# Fitting a minibinder to a DUF177 protein

How do you cover a tryptophan and its oily neighbors while also satisfying the lysines, aspartates and asparagines around them? That is the problem posed by this site on a DUF177 domain-containing protein from Chloroflexota. Burying nonpolar surface usually pays, but polar groups that lose their water need new partners.

The target sequence: MLLQLGDLLKSATGTKKLHNIYYDEIIVDEFNIISSSGVICLTKINMGVWANTKIQLSIASNCDRCLEKYNQEIHIESDDIFYHFDYLGKNHELYDRIDGPEFFYIKDNTIELTESFRQNILVNMPIKLLCNLNCQGIKNKNNRITNTK

The starting minibinder, 92 residues long: SDPDVAEVELRINGRLRLPRSNLSEIEDGQVFEHENRYLIDLDRRGRPPAQSFALDPENARILLEAILDHPAAARIPAEVRRRFEEVHRRLN

This is the structural model for those sequences.
Amino acid sequence: MLLQLGDLLKSATGTKKLHNIYYDEIIVDEFNIISSSGVICLTKINMGVWANTKIQLSIASNCDRCLEKYNQEIHIESDDIFYHFDYLGKNHELYDRIDGPEFFYIKDNTIELTESFRQNILVNMPIKLLCNLNCQGIKNKNNRITNTK
Amino acid sequence: SDPDVAEVELRINGRLRLPRSNLSEIEDGQVFEHENRYLIDLDRRGRPPAQSFALDPENARILLEAILDHPAAARIPAEVRRRFEEVHRRLN
């Protein structure tokens, strides 16, 4: 998910831009996202850009109790900082950052949101997937037996 | 254990603890806001920038209190300290 910054980097610190998001039928790792909608607020800050993302996702899932297919709704709010490479590059030797990608960078006046999106799906998926809060589990297909007694 | 680490605890998904020593030698600072999220950007003399996180109001209040109650707070430039005080007042 690439987002163009336009003139934001030339703007005064504190300047905000809002971007509406609508994605349909996308796959992120094992997640089949049927629909998504939300807003990204980009704020110009000294070290780069602050991205605040609020997005609603509908993810094709299977109920852990009744095993039926359903769409799991999740809401994601994330905050990510995308750094000017020169800002951190000048101080890179002062950080011991070999344990993985802790920093996102602005590249060619764009930001890449895919990894943030993936991580936030993983964190916000329920531990137990239920088609509804009152799922009774696997239903007896012979419920009509009580009517034939 | 490090007693400076134990003095300020921010609840950002339970992952971040800020040692008190990170709050010394503040030369500049800004607070960026979006709805109920706060980014407190600190510039410290001769030190690399700390990784910043957007905070909810309670964590922003805690961090600003820790900055303003720090023994070195008197050395913060008056304009910067007043800026932090204004935001802290609004969060209470």

At the start, the binder's Phe32, His34, Arg37, Leu39 and Ala54, all on strands, gather around the target's Trp50. Salt bridges join binder Glu35 to target Lys54 and binder Arg37 to target Asp79.

Each round makes one substitution in the current lead, the best design so far. All structures, and all verdicts on whether binding rises, falls or holds, are computed rather than measured.

## Round 1: I12L

Think of I12L as a neutral substitution for predicted binding. Neither isoleucine nor its isomer leucine keeps a steady contact with the target from this strand position. Elsewhere, binder Leu39 picks up target Ile45, and binder Asp41 hydrogen-bonds to the backbone of target Asn46, without evident benefit. The starting design remains the current lead.

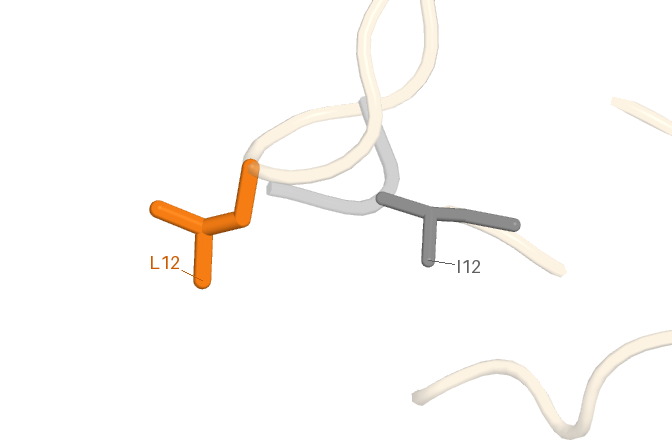
I12L, with the old binder laid onto the new pose, the old side chain gray and the new one orange; target residues, blue in close-ups, are too distant to appear here. Dashes in these pictures mark polar contacts in a single prediction; the description keeps to bonds found in a majority of the models.

## Round 2: E33M

The binder is altered by E33M, and its predicted grip loosens sharply. Glu33 sits on a binder strand and makes a backbone hydrogen bond to target Lys16. With methionine, the binder cannot be placed on the target with confidence. Methionine offers the same backbone groups, so that bond alone does not explain the loss. Glu33 stays.

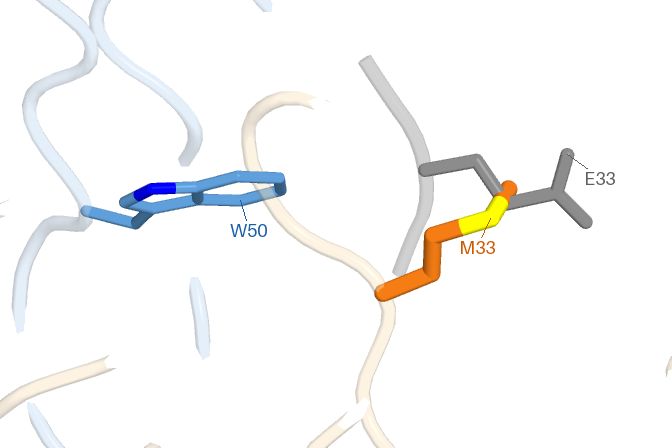
E33M laid onto the earlier design's pose, with target Trp50.

## Round 3: E33W

E33W comes with a flag for a large predicted loss of affinity. A bulky indole replaces the carboxylate, and where Glu33 made its backbone bond to target Lys16, there is again no reliable arrangement to inspect. The substitution is dropped.

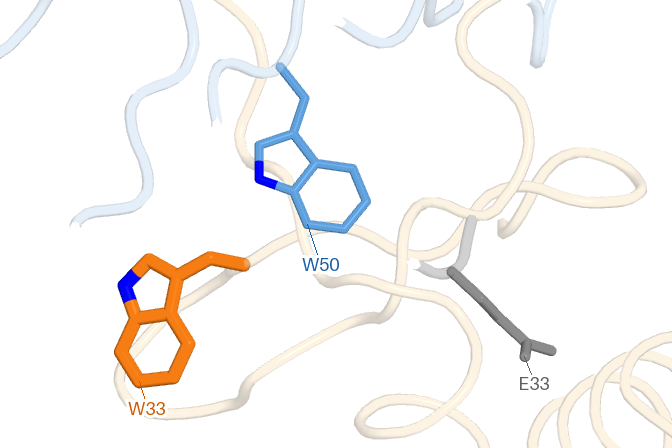
E33W overlaid on the earlier design's pose, with target Trp50.

## Round 4: F32M

The predicted binding outcome for F32M, compared with the current lead, is a large loss. Phe32, on the same binder strand, rests against target Thr13, Gly14, Ile45 and Trp50. Methionine leaves the binding mode uncertain, suggesting that a flexible nonpolar chain cannot stand in for a flat, rigid ring. Phe32 is kept.

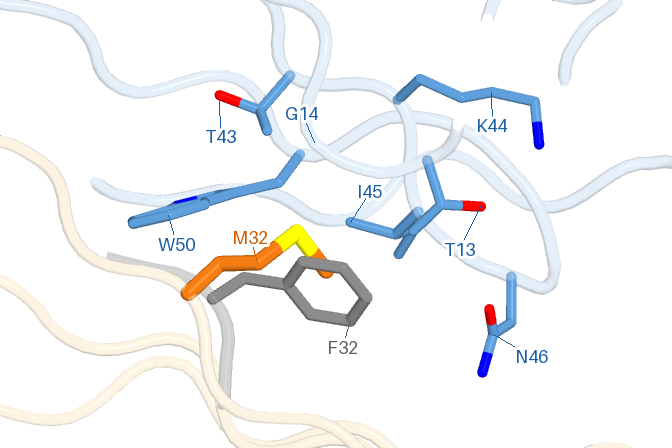
F32M among target residues including Thr13, Gly14, Ile45 and Trp50.

## Round 5: E33F

Think of E33F as a steep downgrade to predicted binding. Once more, no trustworthy complex emerges, leaving the fate of the bond to target Lys16 unknown. All three replacements for Glu33 are uncharged and largely nonpolar, so its charge or polarity may matter, though it shows no salt bridge. The current lead stands.

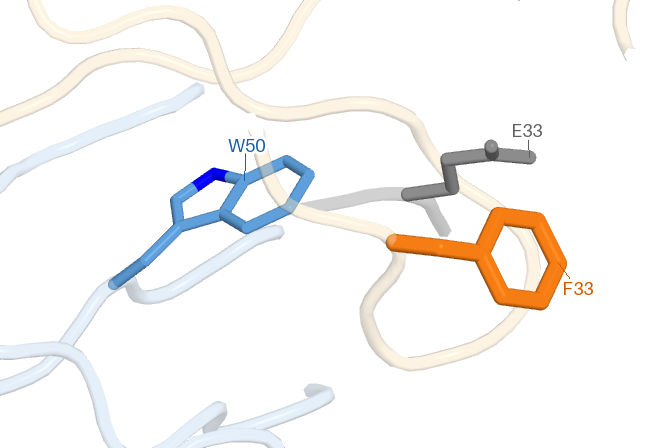
E33F placed on the earlier design's pose, with target Trp50.

## Round 6: D41T

Altering the binder with D41T tightens its modelled grip considerably. Asp41, on the strand that carries Leu39, hydrogen-bonds to Asn46 in a target loop. Thr41 instead leans against the neighboring Met47, and the binder shifts position. Binder Leu39 now reaches target Ile45, binder Asp43 hydrogen-bonds to target Tyr87, and binder Pro49 meets target Leu88, while binder Ala54 leaves target Trp50.

Threonine removes a charge and adds a methyl group, which plausibly suits a methionine neighbor, though the benefit may come from the whole rearrangement. This design becomes the current lead.

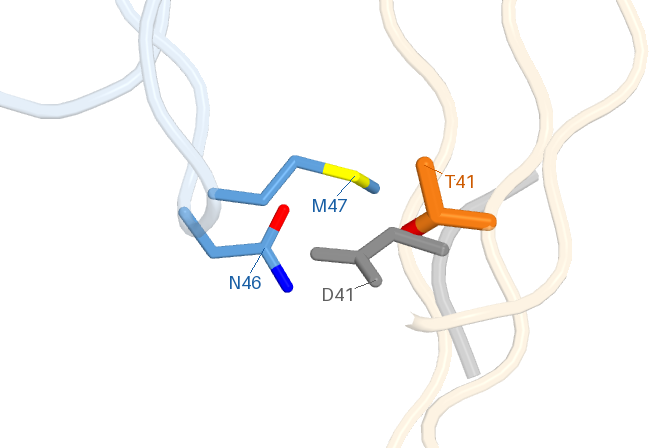
D41T with target Asn46 and Met47.

## Round 7: S52Q

The flag on S52Q is a predicted drop in affinity. From its binder strand, Ser52 only grazes target Met47 and Ile81, whereas the longer glutamine hydrogen-bonds to target Tyr83. The new bond may not repay the cost of immobilizing a flexible amide and stripping away its water. Ser52 stays.

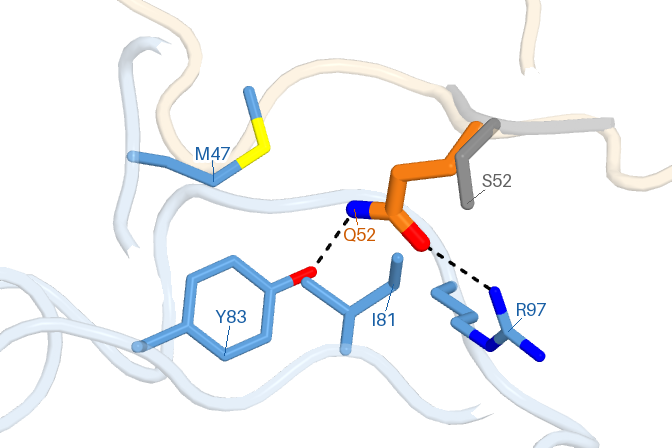
S52Q with target Met47, Ile81, Tyr83 and Arg97.

## Round 8: F32V

Against the current lead, the computed binding outcome for F32V is a heavy loss. Valine still touches target Trp50 and adds Thr43, but gives up Thr13, Gly14 and Ile45, probably because it is too short to span that patch.

Binder Gln30 gains a hydrogen bond and packing with target Asn46. However, binder His34 loses the hydrogen bond it makes to target Lys16 in the current lead, and binder Pro49 parts from target Leu88. Valine is not carried forward.

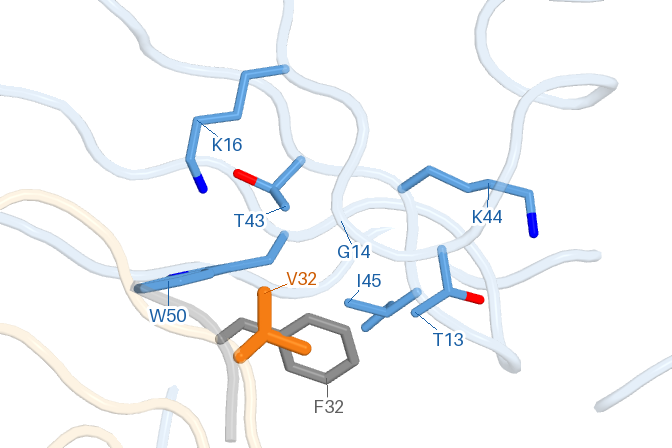
F32V with target residues including Thr13, Gly14, Thr43, Ile45 and Trp50.

## Round 9: D43E

Think of D43E as making little difference to predicted binding. Asp43, on a binder strand, hydrogen-bonds to target Asn46 and Tyr87. Glutamate, one carbon longer, keeps the charge and only the Asn46 bond, so this link to Tyr87 appears dispensable. The current lead retains Asp43.

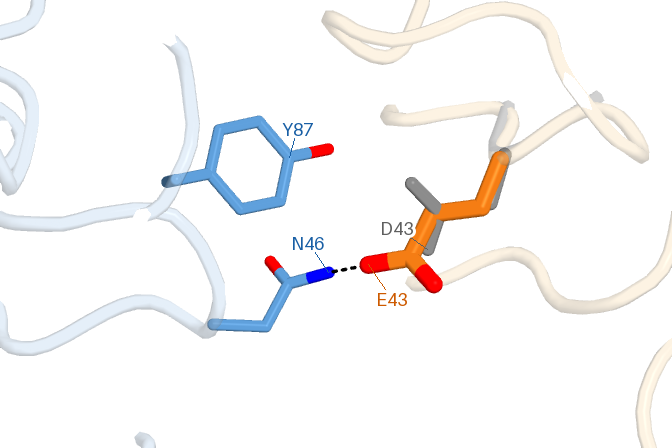
D43E with target Asn46 and Tyr87.

## Round 10: F32Q

The binder takes on F32Q, and its expected grip becomes much looser. Like valine, glutamine touches target Thr43 and Trp50 and misses Thr13, Gly14 and Ile45. The links from binder His34 to target Lys16 and binder Pro49 to target Leu88 vanish again. Extra length apparently does not replace the ring's broad face, and Phe32 remains.

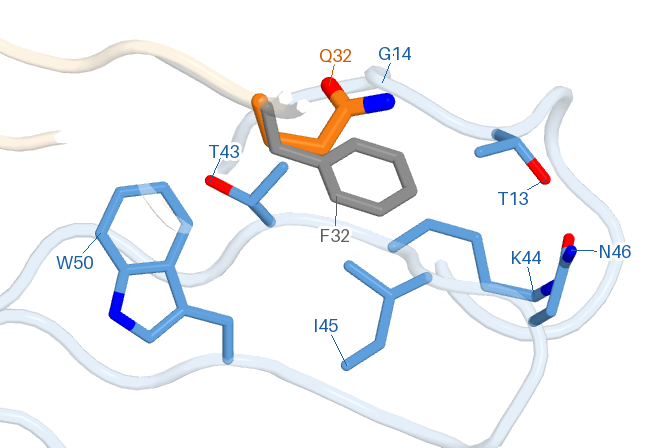
F32Q with target residues including Thr13, Gly14, Thr43, Ile45 and Trp50.

## Round 11: E35R

Flag E35R for a large predicted fall in affinity. Glu35 reaches from a binder loop to form a salt bridge with target Lys54. Arginine puts a positive charge beside that lysine, likely turning attraction into repulsion. Binder His34 also loses its bond to target Lys16. Glu35 is kept.

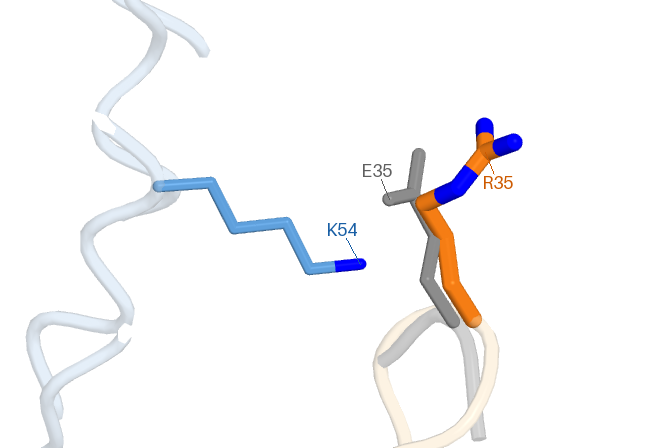
E35R with target Lys54.

## Round 12: F32N

For F32N, the predicted binding outcome relative to the current lead is a loss, though milder than for the other replacements here. Asparagine contacts target Thr43, Ile45 and Trp50 but lets go of Thr13 and Gly14, and binder His34 no longer bonds to target Lys16.

Keeping Ile45 may soften the blow. Since polar asparagine fares better than methionine or valine, fit seems to count for more than greasiness alone. Phe32 stays.

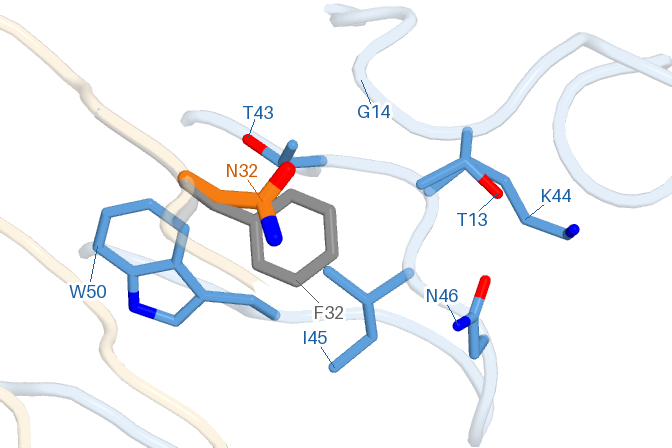
F32N with target residues including Thr13, Gly14, Thr43, Ile45 and Trp50.

## Round 13: L39V

Think of L39V as a downgrade to modelled binding. Leu39 extends from its binder strand to target Ile45, Trp50 and Ile81, while the shorter valine misses Ile45. The binder shifts, with its Thr41 now touching and hydrogen-bonding to target Asn46 and its Ser52 settling against target Met47. Those additions apparently cannot make up for thinner coverage of the nonpolar patch. Leu39 is retained.

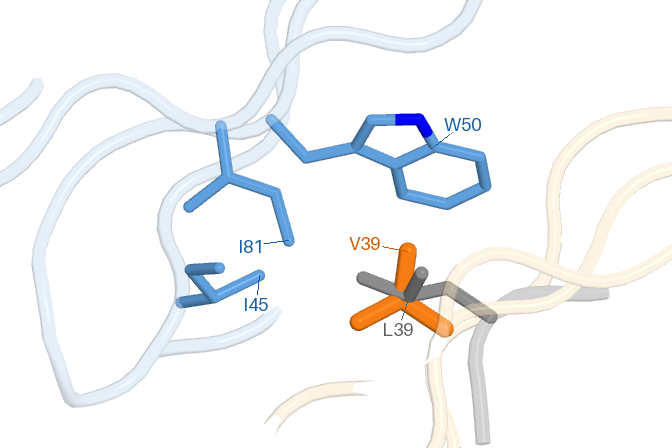
L39V with target Ile45, Trp50 and Ile81.

## Round 14: H34N

The binder is altered by H34N, and its predicted grip stays about as it was. His34, on the strand with Phe32, hydrogen-bonds to target Lys16 and lies against Cys41, Trp50 and Asn52. Asparagine touches target Lys16 and Trp50 and hydrogen-bonds to Thr43 and the backbone of Leu42.

Meanwhile, binder Glu35 trades its salt bridge with target Lys54 for contact with Cys41, and binder Asp43 releases target Tyr87. Gains and losses seem to cancel, and the current lead is unchanged.

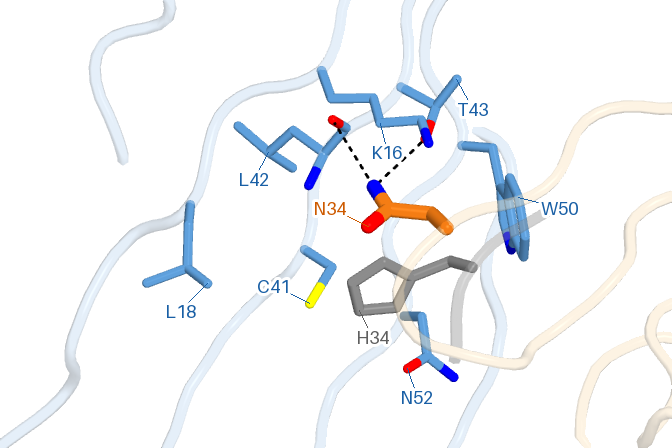
H34N with target residues including Lys16, Cys41, Leu42, Thr43, Trp50 and Asn52.

## Round 15: S21V

The flag on S21V is a predicted gain in affinity. Neither serine nor valine at this binder strand position has a lasting contact with the target, yet binder Ile12 and Pro19 both come to rest against Asp99 in a target loop. Valine favors strand conformations and may steady this part of the fold, but the contacts do not establish a cause. The substitution is carried forward.

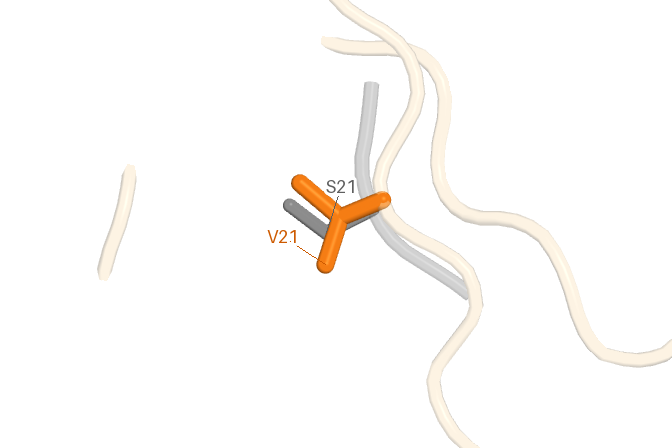
S21V, with no target residue near enough to be drawn.

## The design with S21V and D41T

The best design overall combines S21V and D41T. It is predicted to bind far better than the starting design, and its interface is modelled with confidence.

Its sequence: SDPDVAEVELRINGRLRLPRVNLSEIEDGQVFEHENRYLITLDRRGRPPAQSFALDPENARILLEAILDHPAAARIPAEVRRRFEEVHRRLN

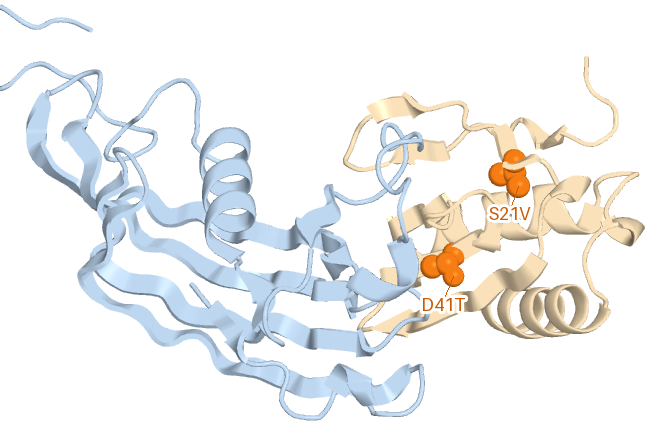
The whole final complex, with the target pale blue, the binder pale orange and the S21V and D41T side chains as orange spheres.

## What this target wants

The predictions favor well-fitted nonpolar coverage around target Trp50 and Ile45, supplied by a phenylalanine ring at binder position 32 and leucine's reach at 39. They prefer threonine to aspartate at 41, beside target Met47, and valine to serine at 21, which seems to act indirectly.

Around that core, they favor glutamate at binder position 33 and, facing target Lys54, at 35. Position 34 accepts histidine or asparagine, both able to hydrogen-bond, and 43 accepts either acidic residue. Binder Arg37 keeps its salt bridge with target Asp79, although no substitution tests its importance.

The changes to avoid, by these predictions, are removing the ring at 32, placing a large nonpolar residue at 33, reversing the charge at 35, shortening 39 and lengthening serine to glutamine at 52.